Scientist: The target is rubredoxin from Pseudomonadota: MGQPRFEGSYLGDRARLPDGARLECKICWWVYDPAEGDPVWQIEPGTPFTALPAHWRCPQCDGAADQFMVLGEDAA

The starting antibody Fv, numbered sequentially along each chain, is: VH: QVQLVQSGAEVKKPGASVKVSCKASGYTSTGYNIHWVRQAPGQGLEWMGYINLAGGYTKYAQNFQDRVTMTRDTSISTAYMELSRLRSDDTAVYYCARKGGPESPGFFAYWGQGTTVTVSS VL: DIVMSQSPSSLSASVGDRVTITCKSSQSVYDSDLDKNFFAWYQQKPGKSPKLLIYWASTRESGVPDRFSGSGSGTDFTLTISSLQPEDFATYYCQQTSDGFTFGQGTKLEIK

A model of the two together, with the target as the first chain:
């Protein structure tokens, strides 16, 4: 059945996700960028994805945090 | 309520560039992606890529990767698509689109009116 | 790339007819984690922007009449219009959003 579609995040090993990593919602492709934070949820710039509130959701589509994928460019 | 308003029609010669704008209004979130889709006369829809308005992250379709640049100006909620080294088969209507919120997530619920770009010698 | 193949490319029908349009993807667009198909149908009238009709393969967008229905999963999808109205004569496009965004070539529905 399914491999995890979401590497290095909420469902993966959170300790391995770099603080500056950007993540993309697999539903709507909205990008969480730690440098920008999230004004909708009042998340200050500089906040790593792993430090988001437990019930944080995509501000664009309300998708759960475990549906976010690490951007491939950040691995390079 | 949500509106995407595009710049006007363009006529270009082969080898030139075109830059189309898409101004978003009627919503307060700057985090929405703006996608670009084109349609040649009598043809189907072809996705070109997107830009995240807040952070500026871009992702381009492979066959446009070397000619397209997408940018934004967050102060006026506007996305731009620039296509360079134009050829006659780039003649098309260029649309910007935004996906829906929680009710229709991941799908293009909002579209601009389209910008006709004609490339002719 | 996921290729989307629509069938037929065009059809003629009369008001009141029931029509079906099919779309086949070269790869599955089903996501088992979400239990959703990353698949949509759009309607486009001449000179107009596309309009979202059906998302998640079978969910109608707000304001879309219930004569439009979508079905299918994985690679095979169907749009059904149960009783054609004059305003339904348009071109219909399927779309996958599982890996990039790819549209079908379109199905033109004309008045008979």
């Amino acid at each position: 059945m399914g491999q995890p579609r979401f590497e290095g995040s909420y469902l993966g090993d959170r300790a391995r996700l770099p603080d500056g990593a950007r993540l993309e919602c697999k539903i709507c492709w909205w990008v969480y960028d730690p440098a920008e934070g999230d004004p909708v949820w009042q998340i200050e710039p500089g906040t790593p994805f792993t430090a988001l509130p437990a019930h944080w959701r995509c501000p664009q589509c309300d998708g759960a945090a475990d549906q976010f994928m690490v951007l491939g460019e950040d691995a390079a | 309520q949500v509106q995407l308003v595009q710049s006007g029609a363009e006529v270009k010669k082969p080898g030139a560039s075109v830059k189309v704008s898409c101004k978003a209004s009627g919503y307060t979130s700057t985090g929405y992606n703006i996608h670009w889709v084109r349609q040649a006369p009598g043809q189907g829809l072809e996705w070109m890529g997107y830009i995240n308005l807040a952070g500026g992250y871009t992702k381009y379709a492979q066959n446009f990767q070397d000619r397209v640049t997408m940018t934004r100006d967050t102060s006026i909620s506007t996305a731009y698509m620039e296509l360079s080294r134009l050829r006659s088969d780039d003649t098309a209507v260029y649309y910007c689109a935004r996906k829906g919120g929680p009710e229709s997530p991941g799908f293009f619920a909002y579209w601009g009116q389209g910008t006709t770009v004609t490339v002719s010698s | 790339d996921i290729v989307m193949s629509q069938s037929p490319s065009s059809l003629s029908a009369s008001v009141g007819d029931r029509v079906t349009i099919t779309c086949k993807s070269s790869q599955s667009v089903y996501d088992s984690d979400l239990d959703k198909n990353f698949f949509a149908w759009y309607q486009q009238k001449p000179g107009k922007s596309p309009k979202l009709l059906i998302y998640w393969a079978s969910t109608r967008e707000s304001g879309v009449p219930d004569r439009f229905s979508g079905s299918g999963s994985g690679t095979d999808f169907t749009l059904t219009i149960s009783s054609l109205q004059p305003e339904d004569f348009a071109t219909y496009y399927c779309q996958q959003t599982s890996d990039g965004f790819t549209f079908g070539q379109g199905t033109k529905l004309e008045i008979k």

Colleague: All structures and binding effects here are computed predictions, not experimental measurements.

Scientist: What happens with heavy G31→I and heavy P102→K together?

Colleague: Heavy G31 makes a backbone hydrogen bond to target W30, and heavy P102 rests against target C61 and D62. Predicted affinity is higher, so this variant becomes the working design. I31 keeps the bond and packs against target V40, P59 and Q60, K102 contacts D62, and heavy Y57 picks up target R22. Isoleucine plausibly fills space that glycine leaves empty, though this pair cannot separate the contributions.

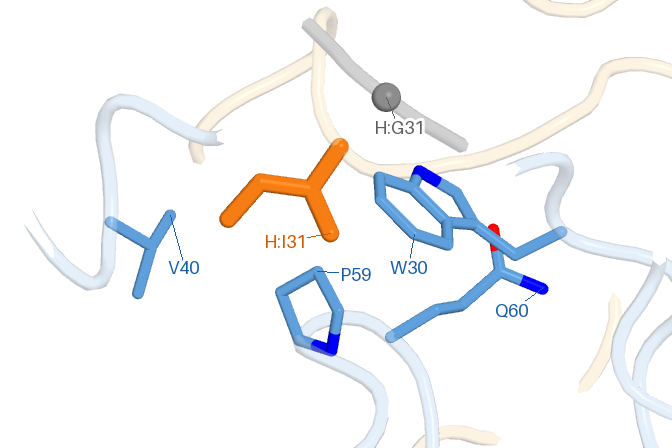
Heavy G31→I beside target W30, V40, P59 and Q60, with the old side chain gray, the new one orange and target residues blue. Each close-up shows one of several predicted models, with close polar atoms joined by dashes; only those that persist from model to model count as bonds in the text.

Scientist: What about heavy P105→Y?

Colleague: This CDR-H3 proline lies against target I27. The modelled interaction gets much weaker, and proline stays. The tyrosine cannot be placed reliably, but a large ring may not fit here, or the loop may depend on proline's rigidity.

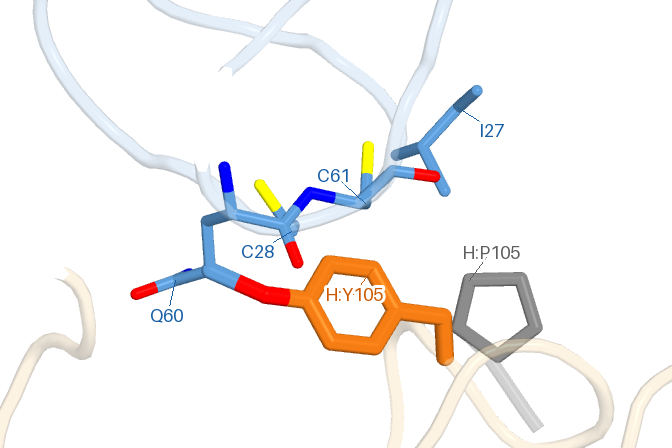
Heavy P105→Y with target I27, C28, Q60 and C61.

Scientist: And light D31→N, in CDR-L1?

Colleague: The aspartate forms a salt bridge with target K26. Predicted affinity is lower, so the swap is dropped. The asparagine's position is uncertain. Since it is similar in size but neutral, the lost charge is the likely cause.

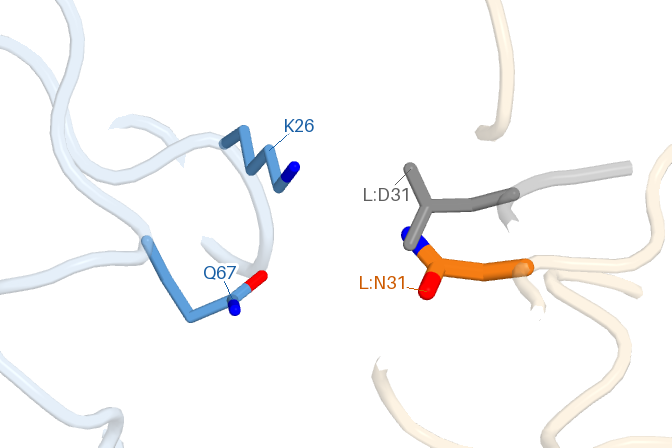
Light D31→N near target K26 and Q67.

Scientist: How does light S98→D fare?

Colleague: This CDR-L3 serine only grazes target R5. Predicted affinity is about the same, and the working design keeps serine. The aspartate finds no steady partner, so its charge apparently has little to act on.

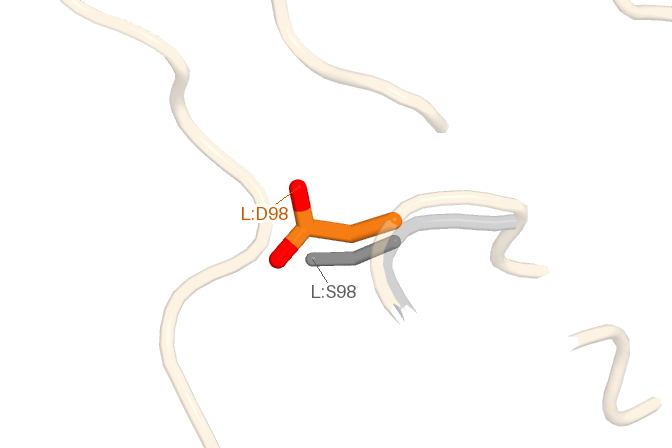
Light S98→D, with no target residue close enough to draw.

Scientist: Suppose heavy Y57→S is paired with light D33→Y.

Colleague: Heavy Y57, in CDR-H2, packs against target R22, V31 and L71, while light D33 just brushes target K26 and Q67. The modelled interaction becomes far weaker, and neither swap is kept. Neither new side chain has a dependable placement. Serine probably gives up the ring's broad packing, and tyrosine replaces a negative charge near K26, but either or both could be responsible.

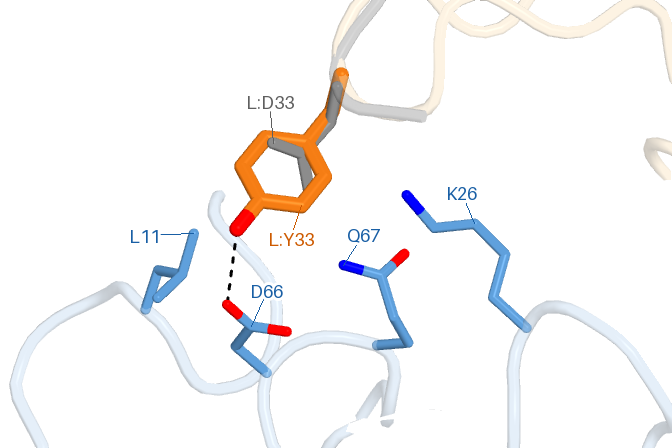
Light D33→Y among target L11, K26, D66 and Q67.

Scientist: What does light F38→W do?

Colleague: The phenylalanine sits against target K26 and I27. Predicted affinity comes out lower, so F38 remains. Where the tryptophan would settle is unclear; its larger ring may crowd a space suited to phenylalanine.

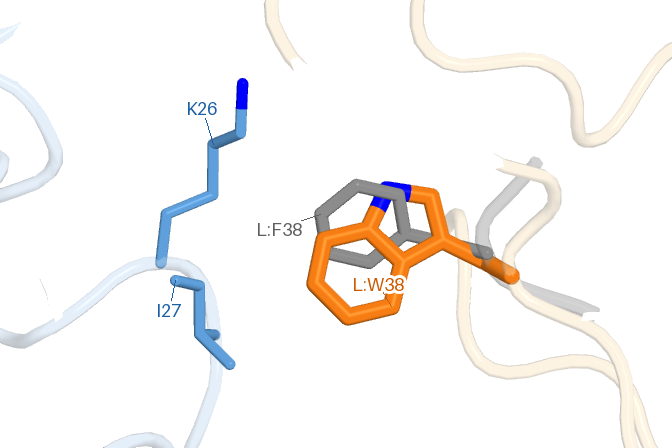
Light F38→W beside target K26 and I27.

Scientist: How about heavy Y32→H, in CDR-H1?

Colleague: The tyrosine leans on target Q60. The modelled interaction is essentially unchanged, and Y32 stays. Histidine keeps that packing and makes a hydrogen bond to Q60. Such a bond may only repay the cost of taking polar groups out of water.

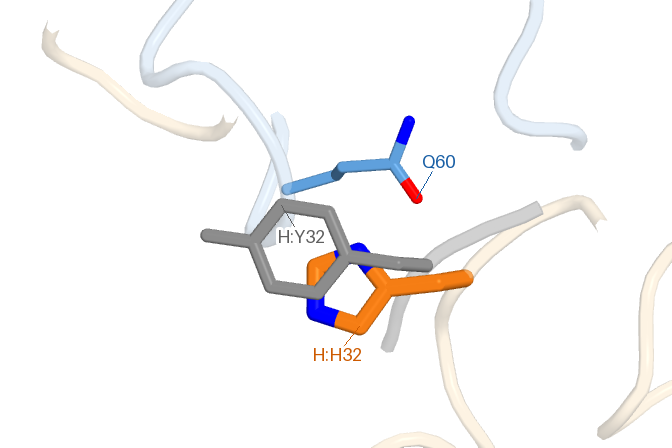
Heavy Y32→H next to target Q60.

Scientist: And heavy K102→R?

Colleague: This CDR-H3 lysine contacts target D62. Predicted affinity hardly moves, so lysine is retained. Arginine makes the same contact, suggesting that either long, positive side chain suits this acidic neighbor.

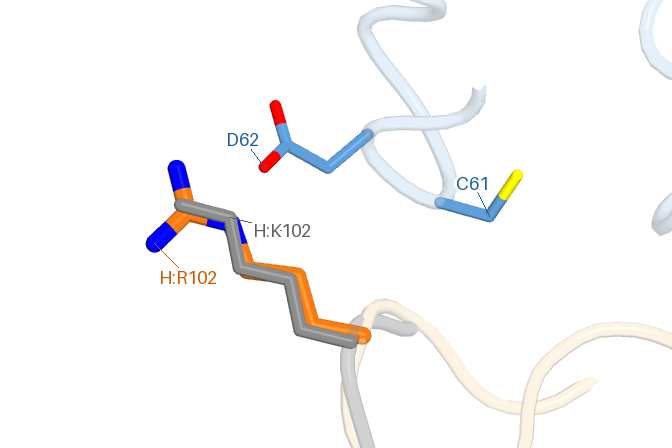
Heavy K102→R with target C61 and D62.

Scientist: What comes of combining heavy Y32→L and heavy N33→M?

Colleague: Y32 packs against target Q60, while N33 hydrogen-bonds to the backbone of target W29 and has a backbone hydrogen bond with Q60. Predicted affinity stays about level, and the working design is unchanged. Leucine has no steady contact, but methionine packs against target W29 and W30. Heavy K99 gains a hydrogen bond to the backbone of target C28, while heavy I31 loses its bond to W30. The gains and losses may roughly cancel.

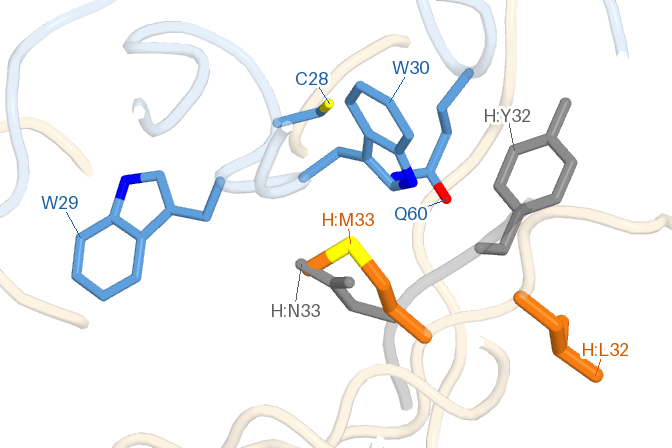
Heavy N33→M and Y32→L with target C28, W29, W30 and Q60.

Scientist: What about heavy Y57→D by itself?

Colleague: That replaces the ring lying across target R22, V31 and L71. The modelled interaction gets weaker, so tyrosine stays. The aspartate has no trustworthy position. Although it could in principle pair with R22, a short, charged group is probably a poor cover for valine and leucine.

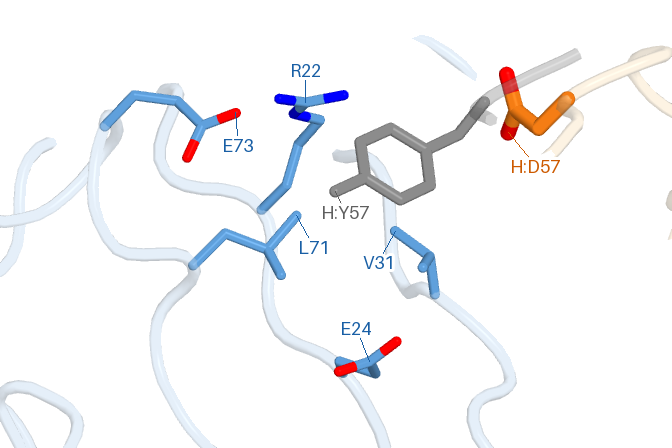
Heavy Y57→D amid target R22, E24, V31, L71 and E73.

Scientist: And light L34→H?

Colleague: This CDR-L1 leucine nestles against target I27 and Q67. Predicted affinity is much lower, and the variant is set aside. The histidine's contacts are uncertain, but a flat, polar ring likely matches I27 less well than leucine's hydrocarbon branches.

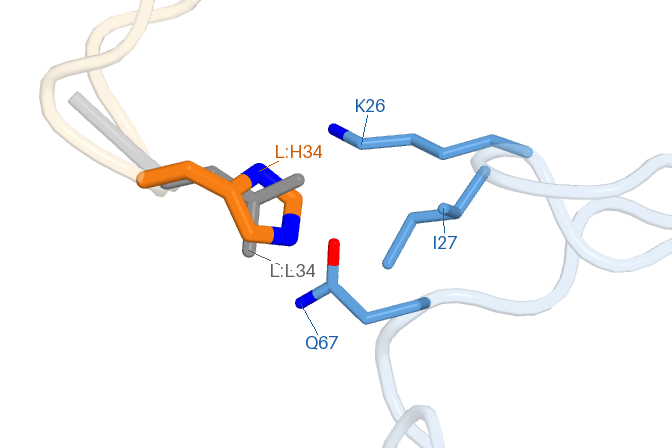
Light L34→H beside target K26, I27 and Q67.

Scientist: How does heavy I31→A do alongside light G100→L?

Colleague: Heavy I31 has its backbone bond to target W30 and packs against V40, P59 and Q60. Light G100, in CDR-L3, scarcely reaches target W29. The pair makes the modelled interaction weaker and is not carried forward. Alanine only skims W30 and Q60, while leucine packs against W29. The lost isoleucine packing may outweigh that added contact.

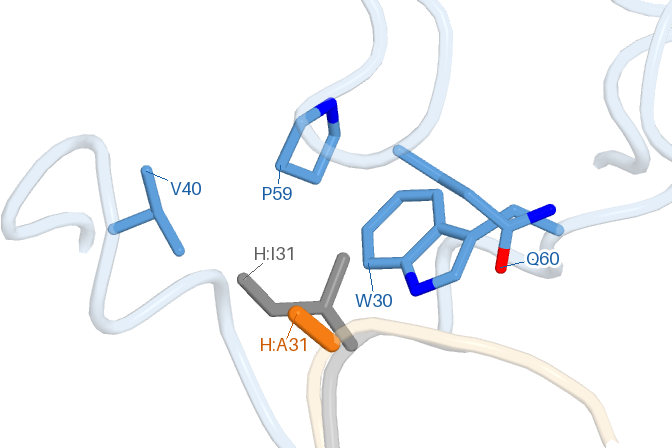
Heavy I31→A with target W30, V40, P59 and Q60.

Scientist: And light G100→L alone?

Colleague: Starting again from glycine's faint contact with target W29, predicted affinity is about the same, so glycine stays. Leucine packs against W29, but heavy W47 loses its contact there, and heavy I31 loses target Q60, which looks like an even trade. That points to heavy I31→A as the likely cost in the preceding pair.

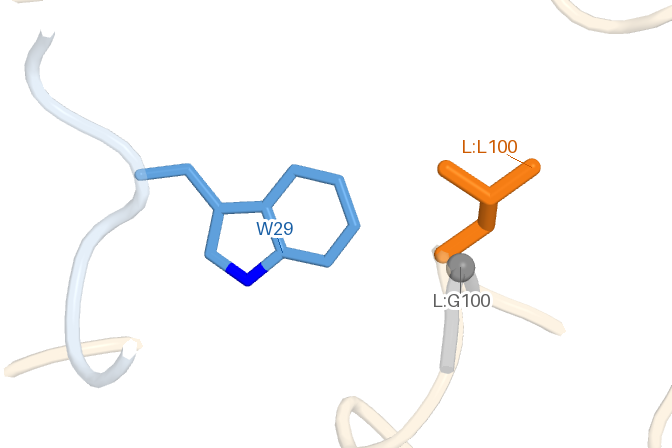
Light G100→L next to target W29.

Scientist: What happens with light D31→P and light D33→I?

Colleague: D31 holds the salt bridge to target K26, and D33 lightly touches target K26 and Q67. Predicted affinity is far lower, so both aspartates remain. Neither replacement can be positioned with confidence. The pair removes two negative charges near K26, and proline may also distort the loop, but these effects cannot be separated.

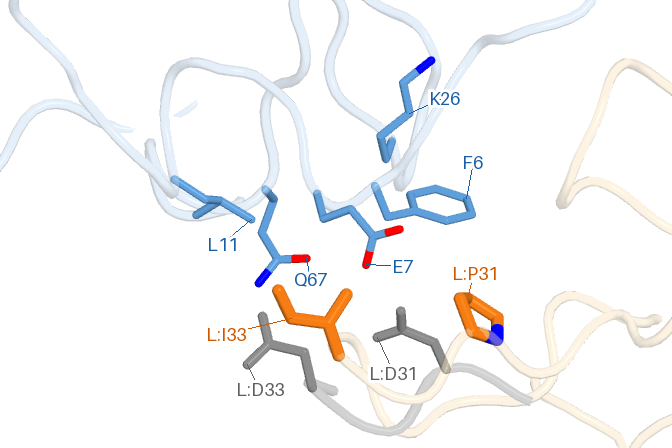
Light D33→I and D31→P with target F6, E7, L11, K26 and Q67.

Scientist: How about heavy A54→H?

Colleague: This CDR-H2 alanine makes only glancing contact with target E36. The modelled interaction gets much stronger, and the variant becomes the working design. Histidine packs against target P39, which heavy I31 now touches too. Meanwhile heavy N33 loses its bond to the backbone of target W29, and heavy Y57 loses target R22. A ring laid against proline plausibly covers enough surface beyond alanine's reach to outweigh those losses.

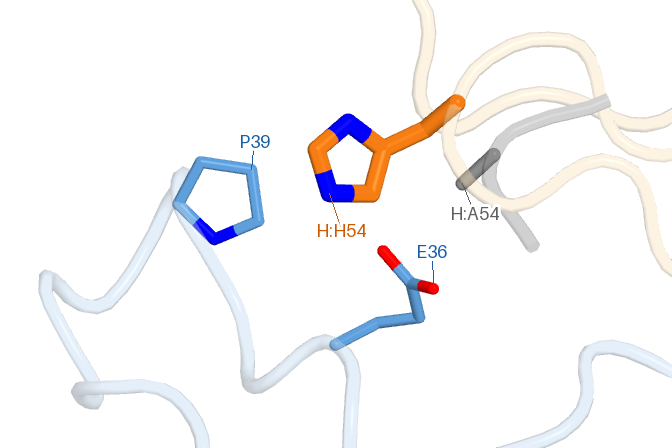
Heavy A54→H beside target E36 and P39.

Scientist: What does heavy Y50→D do?

Colleague: This CDR-H2 tyrosine packs against target W29 and hydrogen-bonds to its backbone. Predicted affinity is lower, so Y50 is kept. Aspartate makes no lasting contact, and heavy K102 loses a salt bridge with target D62. Aspartate is probably too short and polar to replace a ring against tryptophan.

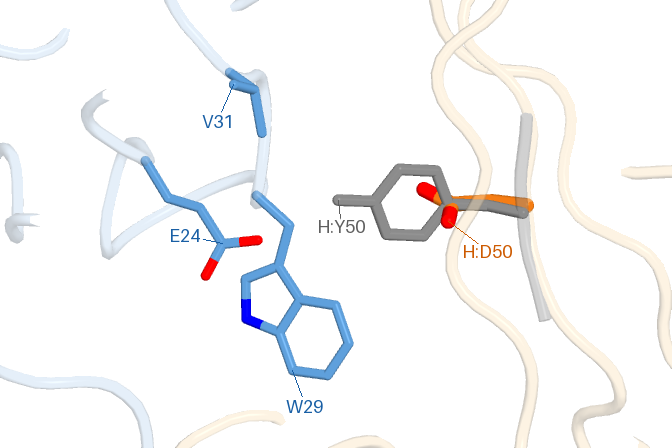
Heavy Y50→D near target E24, W29 and V31.

Scientist: And heavy K99→M?

Colleague: This CDR-H3 lysine rests against target C28. Predicted affinity is higher, and the swap joins the working design. Methionine touches the same residue, so the contacts do not explain the gain. Possibly it preserves the packing without the cost of partly burying a charge.

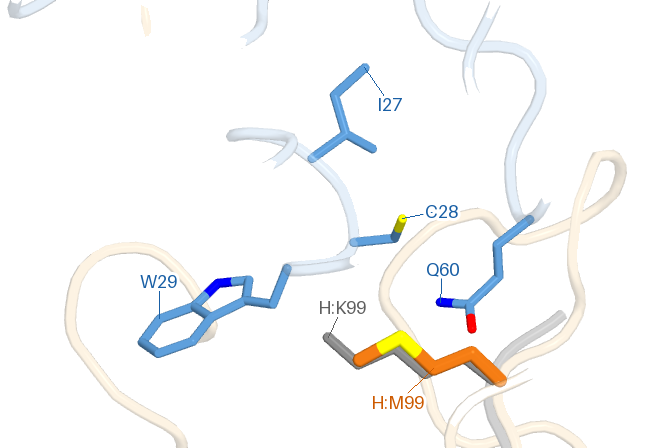
Heavy K99→M with target I27, C28, W29 and Q60.

Scientist: Which design ranks best overall?

Colleague: The one carrying heavy G31→I, A54→H, K99→M and P102→K. Its predicted affinity is much higher than the starting design's, and its interface is modelled with confidence. Its sequence is: VH: QVQLVQSGAEVKKPGASVKVSCKASGYTSTIYNIHWVRQAPGQGLEWMGYINLHGGYTKYAQNFQDRVTMTRDTSISTAYMELSRLRSDDTAVYYCARMGGKESPGFFAYWGQGTTVTVSS VL: DIVMSQSPSSLSASVGDRVTITCKSSQSVYDSDLDKNFFAWYQQKPGKSPKLLIYWASTRESGVPDRFSGSGSGTDFTLTISSLQPEDFATYYCQQTSDGFTFGQGTKLEIK

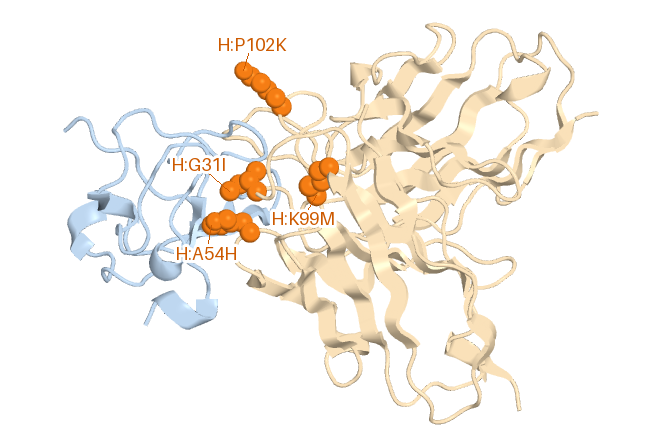
The whole final complex, with the target pale blue, the binder pale orange and side chains that differ from the start as orange spheres.

Scientist: So what does this target want from a binder?

Colleague: The predictions favor close packing around target I27, C28 and W29. Light L34, light F38 and heavy P105 surround I27, a neutral methionine at heavy 99 meets C28, and the rings of heavy Y50 and light F101 meet W29. They also favor a branched hydrophobic residue at heavy 31 against target P39, V40 and P59, histidine at heavy 54 against target E36 and P39, and tyrosine at heavy 57 over target V31 and L71.

Charges appear most useful where they have partners: light D31 with target K26, heavy K59 with target E24, and heavy K102 with target D62. Arginine does about as well at heavy 102, and heavy 32, light 98 and light 100 tolerate the swaps tried without predicted gain.

The predictions argue against neutralizing light D31, shrinking heavy I31, replacing heavy Y50 or Y57 with aspartate, and putting bulkier or more polar rings around target I27.